Mutations in a nanobody against a NifU family Fe-S cluster assembly protein

The target, a SUF system NifU family protein from Silvanigrellales, or possibly one domain of it: MTNGLKSSQSVELNALYQEVIVDHSKNPRFKSKNMPCRFCQEGKNPLCGDNITIYCQVEMKENIPNLSVGFDGTGCSISQASASIMCNSMQSVTLAEARNLITEAEKIYTGIIQVNSDDLEQDIEALHGVSKFPVRVKCAALAWKTLSLLLNENFDEAGVPKQGCDKLTNCAQSPLNKRKLKIVSTEN

The starting nanobody: QVKLEESGGGLVQAGGSLRLSCAASERPAGILYMAWFRQAPGAEREFVAVIRWGGGNTYYADSVKGRFTISRDNAKVTVYLQMNNLKREDTAVYFCAVSTSLTGLRSPEAYKYWGQGTQVTVSS

Here is the predicted structure of the unmutated complex.
């Protein structure tokens, strides 16, 4: 389906994707060591040595949890940019909104849905640029899969948050969060 | 059932300003975007502006960039459109819409819920 995109538009789209990735990798949003949070989850990409921690702060508004997400870690520019893009999109969102966004973003970075020139001003769409490169797909996926695991492990079937860190500072070092044995792998 | 209700339309002189509001009756499950579209008589519905619900990123049609500002209040589940330096060609019915999709945001087909519209008329 190339009838809607000319060759010059494809080159321009790829260049804009690279600019967004470089910006987010050099200027990461919501990246901080030991961010105050209720839950955290580590994720690793064993092929590239990428290692991130996802922090999730929860604010209850009329008994509905509202999530705000941050991260820290090291890795390739794509994994860092993807984490930055994700966290920038996950501020004061409900659980349903967060889960929908994880699903929609996966369609983009895996190439299941196509991104056209009308969407050039959306940072998440830049992740489509990795879709033809399986190793880069795994780098992009790390943050999103790590958040997905965090949500699955820390909210029950009714969407009620479980017990988390008692102190917002140093939540990543809390025994409750460090006792989680699952390691997110982009090989799955 | 989610209902969207626009307000703030009216008659204004060219060069003037209006502020549109769109309130949702409840927060739509899985909301990702809220947008404004407009439709002039005899024309197709055209994209005006969209705001990312979870991050606040905004995008505008070229014809309104620099003059219109979209914003939101998550607590009220409300989106706003501040329209400055209005021109006669801005005359249209303005519609508010919600999407749970990440792509096609400039196309009406991407939007799941729509308001009934509010008339904006710009006189010379």
């Amino acid at each position: 389906m190339t009838n809607g995109l000319k060759s010059s538009q494809s080159v321009e789209l790829n260049a804009l994707y690279q600019e967004v990735i470089v910006d987010h990798s050099k200027n990461p949003r919501f990246k901080s060591k030991n961010m105050p949070c209720r839950f955290c989850q580590e994720g690793k990409n064993p092929l590239c040595g990428d290692n991130i921690t996802i922090y999730c702060q929860v604010e209850m508004k009329e008994n509905i949890p509202n999530l705000s997400v941050g991260f820290d870690g090291t890795g390739c520019s794509i994994s860092q940019a993807s984490a930055s893009i994700m966290c920038n999109s996950m501020q004061s969102v409900t659980l349903a909104e967060a889960r929908n966004l994880i699903t929609e973003a996966e369609k983009i970075y895996t190439g299941i849905i196509q991104v056209n020139s009308d969407d050039l001003e959306q940072d998440i769409e830049a992740l489509h640029g990795v879709s033809k490169f399986p190793v880069r797909v795994k780098c992009a996926a790390l943050a999103w899969k790590t958040l997905s695991l965090l949500l699955n492990e820390n909210f029950d079937e009714a969407g009620v948050p479980k017990q988390g860190c008692d102190k917002l500072t140093n939540c990543a070092q809390s025994p409750l969060n460090k006792r989680k044995l699952k390691i997110v792998s982009t090989e799955n | 059932q989610v209902k969207l209700e626009e307000s703030g339309g009216g008659l204004v002189q060219a060069g003037g300003s209006l502020r549109l509001s769109c309130a949702a009756s409840e927060r739509p499950a899985g909301i990702l975007y809220m947008a404004w579209f407009r439709q002039a008589p005899g024309a197709e519905r055209e994209f005006v502006a969209v705001i990312r619900w979870g991050g606040g990123n905004t995008y505008y049609a070229d014809s309104v960039k620099g003059r219109f500002t979209i914003s939101r209040d998550n607590a009220k589940v409300t989106v706003y459109l501040q329209m400055n330096n209005l021109k006669r060609e801005d005359t249209a019915v303005y519609f508010c819409a919600v999407s749970t999709s990440l792509t096609g945001l400039r196309s009406p087909e991407a939007y799941k819920y729509w308001g009934q519209g509010t008339q904006v008329t710009v006189s010379s």

The site on the target comprised a helical surface bearing Glu97, Asn100, Leu101, Glu104 and Ile108, flanked by loops around Ser92 and from Ile113 to Gln122. All structures and outcomes here were computed, and none came from an assay. Residues are numbered sequentially along each chain, not by an antibody scheme. Each mutant was built on and compared with the reference, the best design up to that point.

The first mutant changed the binder's Leu32 in CDR1 and Leu102 in CDR3 to Phe. Both leucines had rested on target Leu101 and Glu104, with Leu102 also reaching Ala105, Ile108 and Ile124. It came out behind in the prediction. The pose shifted, Phe32 found no stable contact, and Phe102 kept most of the packing but lost target Ala105. One or both rings may have been too bulky.

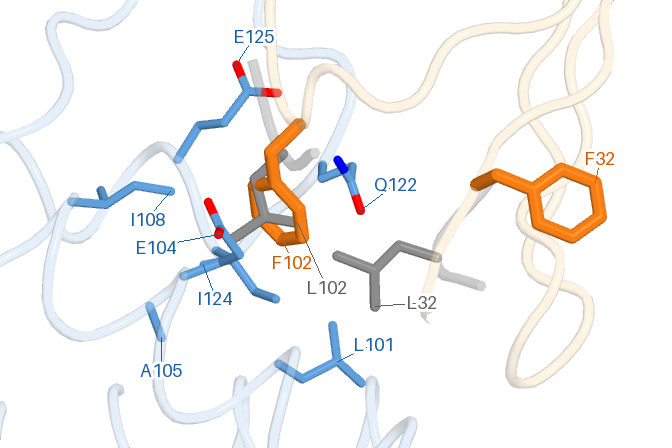
Leu32 to Phe and Leu102 to Phe near target Leu101, Glu104 and Ile108, with old side chains gray, new ones orange and target residues blue. Each close-up shows one of several predicted models, with close polar atoms joined by dashes; a bond that most other predictions lack is treated as absent in the text.

In CDR1, binder Arg27 was changed to Lys. The arginine had formed a salt bridge with target Glu97, packed against Thr94 and hydrogen-bonded to the Ser92 backbone. The prediction put this mutant far behind. Lysine retained only the salt bridge, suggesting that the broad guanidinium group supplied more than charge.

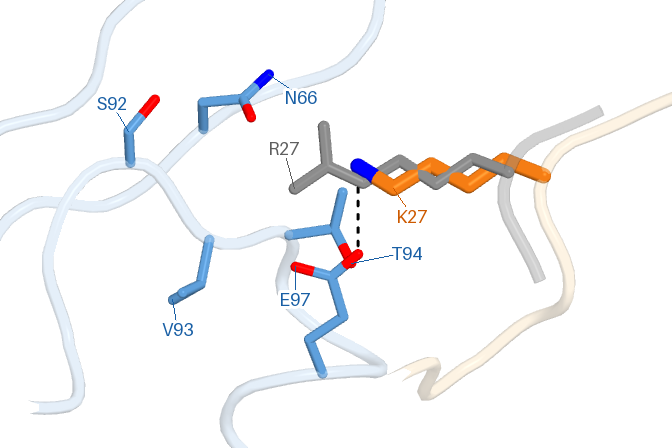
Arg27 to Lys beside target Ser92, Thr94 and Glu97.

Binder Gly30, a CDR1 residue whose backbone hydrogen-bonded to target Asn100, became Glu. This mutant fell far behind in the prediction and could not be placed reliably on the target. A side chain may have crowded the close backbone approach, and its negative charge would have been near target Glu97.

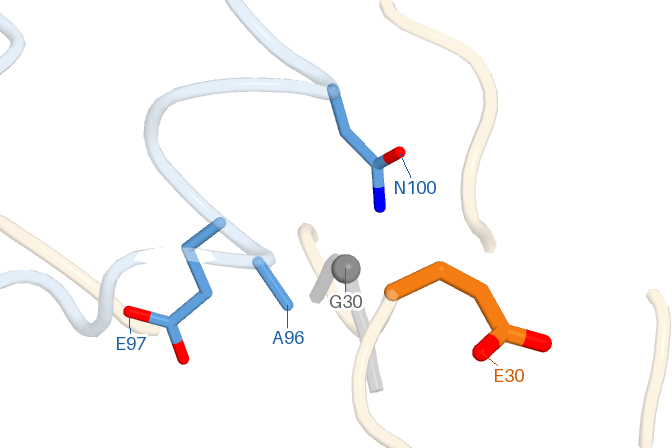
Gly30 to Glu with target Ala96, Glu97 and Asn100.

Thr100 to Val altered a binder CDR3 residue that also bonded to target Asn100 through its backbone. The mutant came out about level with the reference. That bond survived, although binder Arg52 lost its bond to the target Ser89 backbone. The threonine hydroxyl was apparently dispensable.

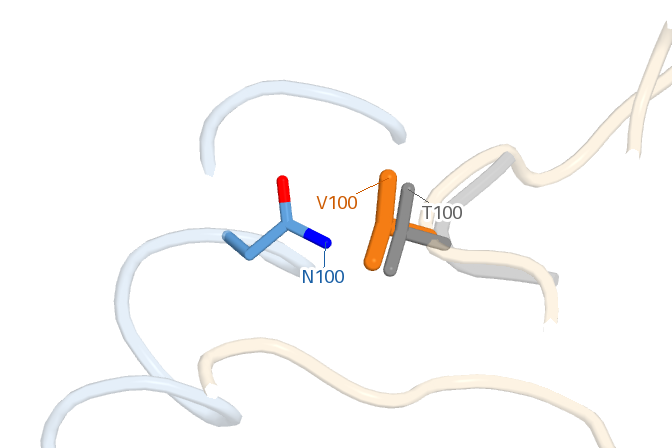
Thr100 to Val next to target Asn100.

Further along CDR3, binder Leu105, which only grazed target Gln122, was replaced by Asn. The prediction was essentially unchanged. Asn105 hydrogen-bonded to target Asp118 and binder Arg106 to the Ser117 backbone, while binder Arg27 and Tyr59 lost contacts. Gains and losses may have cancelled, and the reference kept its leucine.

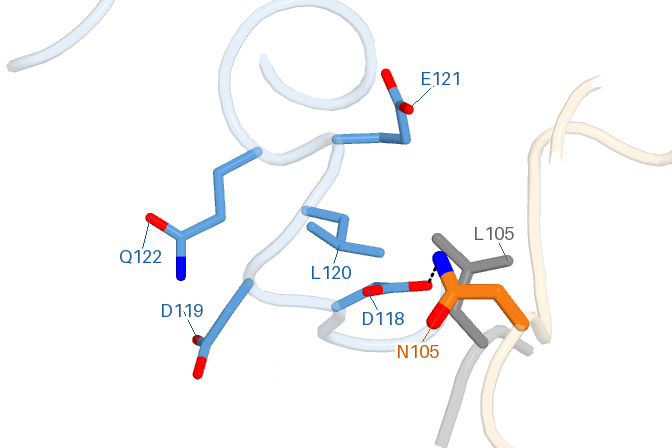
Leu105 to Asn beside the target stretch from Asp118 to Gln122.

Binder Leu102 was then changed to Arg. The leucine had sat among target Leu101, Glu104, Ala105, Ile108 and Ile124. The mutant came out far behind in the prediction, with no dependable pose. Despite the nearby glutamate, this patch was mostly nonpolar and probably suited a long, charged side chain poorly.

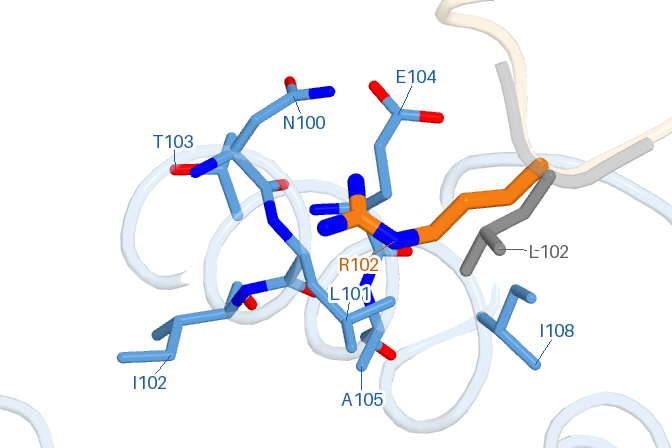
Leu102 to Arg, laid onto the earlier design's pose, with target Leu101, Glu104, Ala105 and Ile108.

Ser101 to Pro affected a binder CDR3 residue in only glancing contact with target Glu104. The prediction placed it well behind the reference, and its position on the target was uncertain. The serine's slight contact did not explain this. Proline restricts the backbone and removes its amide hydrogen, which may have distorted the loop.

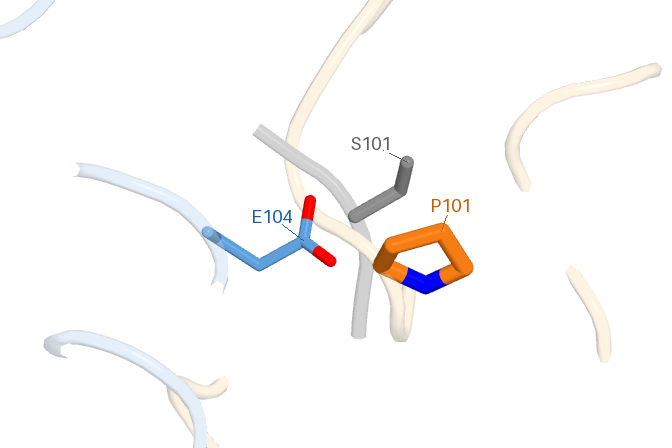
Ser101 to Pro, laid onto the earlier design's pose, beside target Glu104.

Binder Thr103, lying against target Ile108 and Ile113, was changed to Val. This CDR3 mutant came out ahead in the prediction and became the reference. Valine kept both contacts, and a methyl in place of the hydroxyl probably suited the isoleucines better. Elsewhere, binder Val50, Tyr59 and Leu105 now packed against target Leu120, while Tyr59 and Arg106 let go of target Glu121.

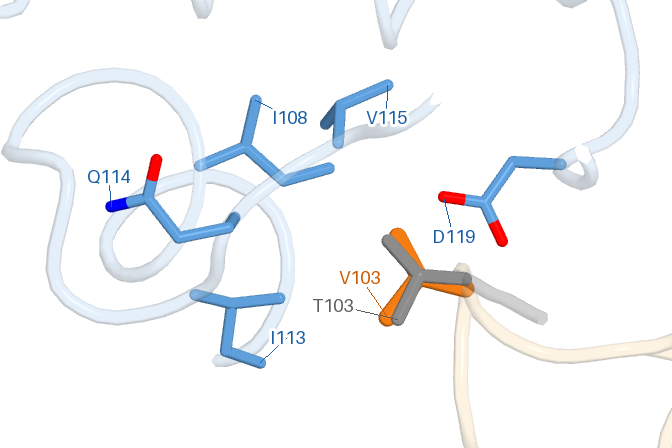
Thr103 to Val with target Ile108, Ile113 and Val115.

With Val103 in place, binder Leu32 was changed to Thr. In this reference the leucine lay against target Leu101. The mutant dropped far behind in the prediction and had no trustworthy pose. The shorter, more polar threonine probably could not maintain that hydrophobic contact.

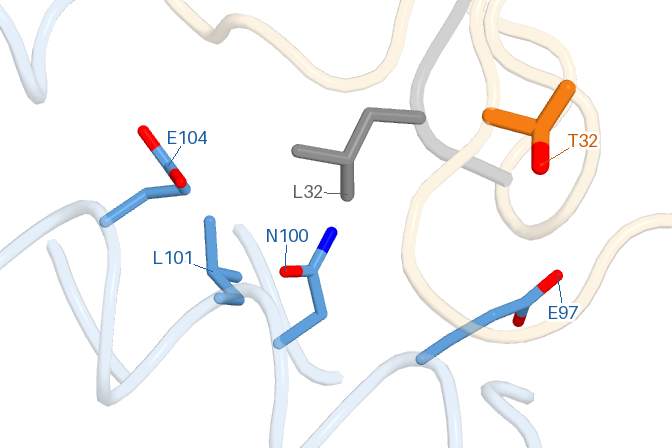
Leu32 to Thr near target Glu97, Asn100, Leu101 and Glu104.

The next mutant combined binder Gly30 to Ser with Gly104 to His in CDR3. The glycine backbones had hydrogen-bonded to target Asn100 and Asp119, respectively. The pair came out far behind in the prediction, without a credible placement. Crowding at position 30 would fit the earlier Glu mutant, but this result alone could not separate the mutations.

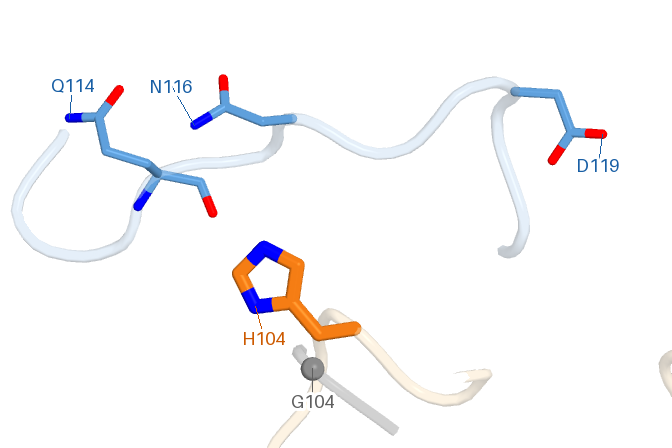
Gly104 to His with target Gln114, Asn116 and Asp119.

Binder Tyr33 to Trp in CDR1 was paired with Leu105 to Asp. Both old residues had packed against target Leu120, and the tyrosine also hydrogen-bonded to Gln122. In the prediction this mutant trailed by a wide margin, and no reliable pose emerged. The larger ring may not have fitted, or aspartate may have been unwelcome beside Leu120 in an already acidic target loop.

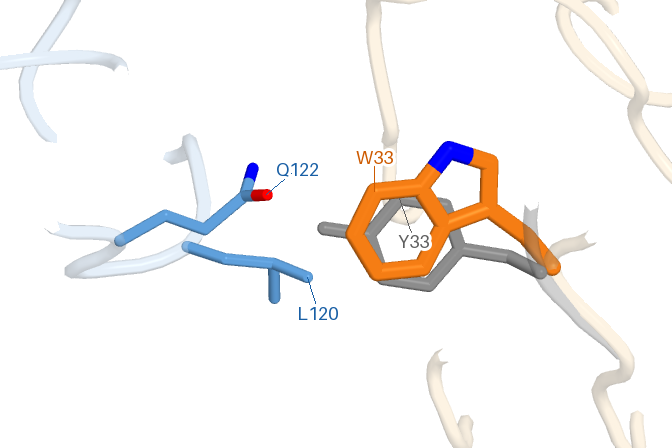
Tyr33 to Trp, laid onto the earlier design's pose, with target Leu120 and Gln122.

In CDR2, binder Gly54, which just brushed target Gln91, became Ser. The prediction put the mutant ahead, and it took over as the reference. Serine lightly touched target Gln91, Ser92, Val93 and Glu97, while binder Arg27 lost its packing on Thr94. These faint contacts did not clearly explain the gain, though serine may have steadied the binder's loop.

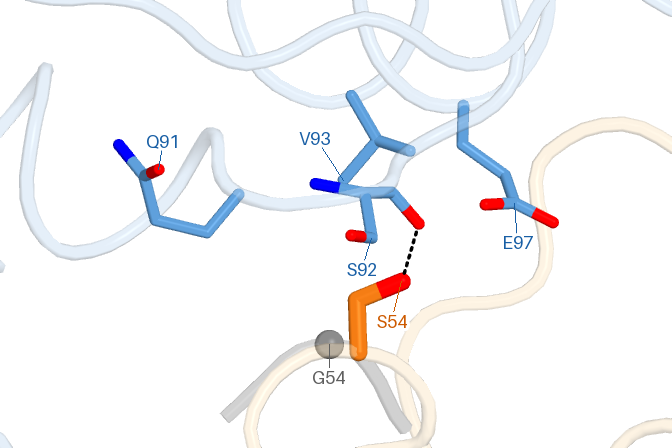
Gly54 to Ser near target Gln91, Ser92, Val93 and Glu97.

On the design carrying Ser54 and Val103, binder Gly30 was changed to His and Arg52 in CDR2 to Gln. The glycine had bonded to target Asn100 and the arginine to the Ser89 backbone. This mutant came out far behind in the prediction and could not be positioned with confidence. Either added bulk at position 30 or the shorter reach of glutamine could have been responsible.

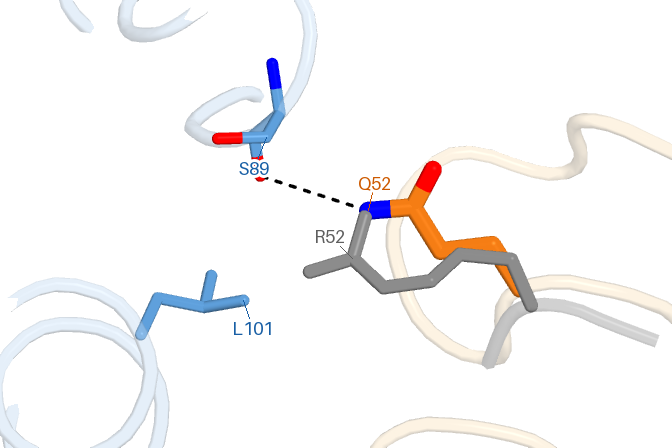
Arg52 to Gln with target Ser89 and Leu101.

Binder Tyr33 to Phe was combined with Gly104 to His. Tyr33 had contacted target Leu120 and Gln122, and the Gly104 backbone had bonded to Asp119. The mutant came out ahead in the prediction and became the reference. His104 kept the Asp119 bond, packed against target Ile113 and hydrogen-bonded to the Gln114 backbone. Phe33 only skimmed Leu120 and Gln122, and binder Ser54 gained a bond to the target Gln91 backbone. The histidine's contacts offered a plausible reason, but neither mutation was tested alone. Its tolerance here also pointed to Ser30 as the likelier problem in the earlier pairing.

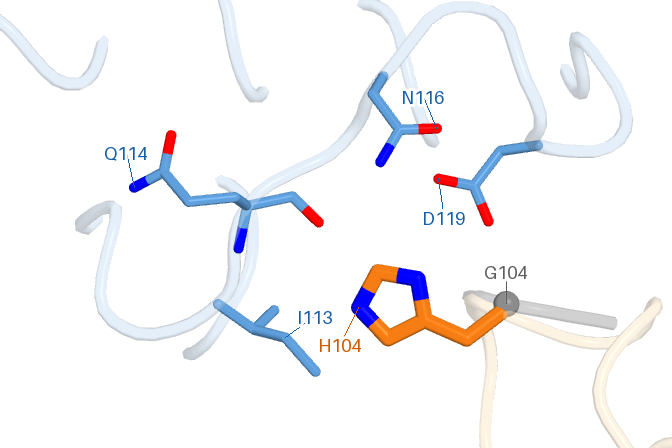
Gly104 to His with target Ile113, Gln114, Asn116 and Asp119.

Binder Leu105, packed against target Leu120, was changed to Val. The prediction left this mutant far behind. Valine made only a faint contact with target Glu121, binder Val50 lost Leu120, and His104 lost its Ile113 packing and Asp119 bond. The shorter, branched side chain seemed to unsettle the surrounding contacts. Asn had been tolerated here, but that was before the cluster around Leu120 formed.

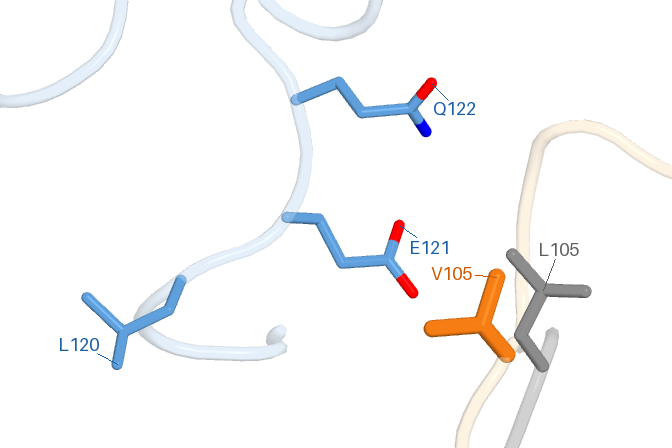
Leu105 to Val beside target Leu120, Glu121 and Gln122.

The best design overall carried Tyr33 to Phe, Gly54 to Ser, Thr103 to Val and Gly104 to His. It came out far ahead of the starting nanobody in the prediction, with a confidently modelled interface.

Its sequence: QVKLEESGGGLVQAGGSLRLSCAASERPAGILFMAWFRQAPGAEREFVAVIRWSGGNTYYADSVKGRFTISRDNAKVTVYLQMNNLKREDTAVYFCAVSTSLVHLRSPEAYKYWGQGTQVTVSS

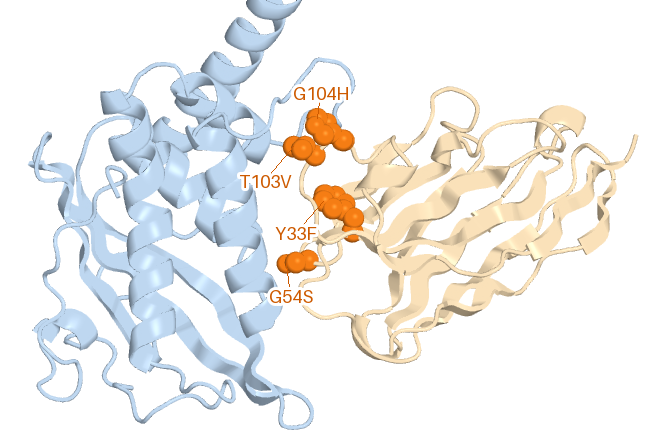
The final complex, with the target pale blue, the binder pale orange and the side chains that differ from the start as orange spheres.

The predictions favored aliphatic side chains on this target's nonpolar patches: binder Leu32 against target Leu101, Leu102 among Leu101, Ile108 and Ile124, and Val103 against Ile108 and Ile113. Binder Leu105 joined Val50 and Tyr59 around target Leu120. Around these patches, the favored design had binder Arg27 reaching target Glu97 and Thr94, backbone bonds from Gly30 and Thr100 to target Asn100, and Arg52, Ser54 and His104 bonded to the target backbone at Ser89, Gln91 and Gln114. His104 was favored together with Phe33, and position 100 accepted Thr or Val.

In the binder, the predictions argued against Lys at 27, Thr at 32, Pro at 101, Arg at 102 and, once the Leu120 cluster had formed, Val at 105. Every mutant that replaced Gly30 fell far behind, although only Glu was tested alone. Phe at 32 and 102, Trp33 with Asp105, and Gln52 with His30 were disfavored only as pairs.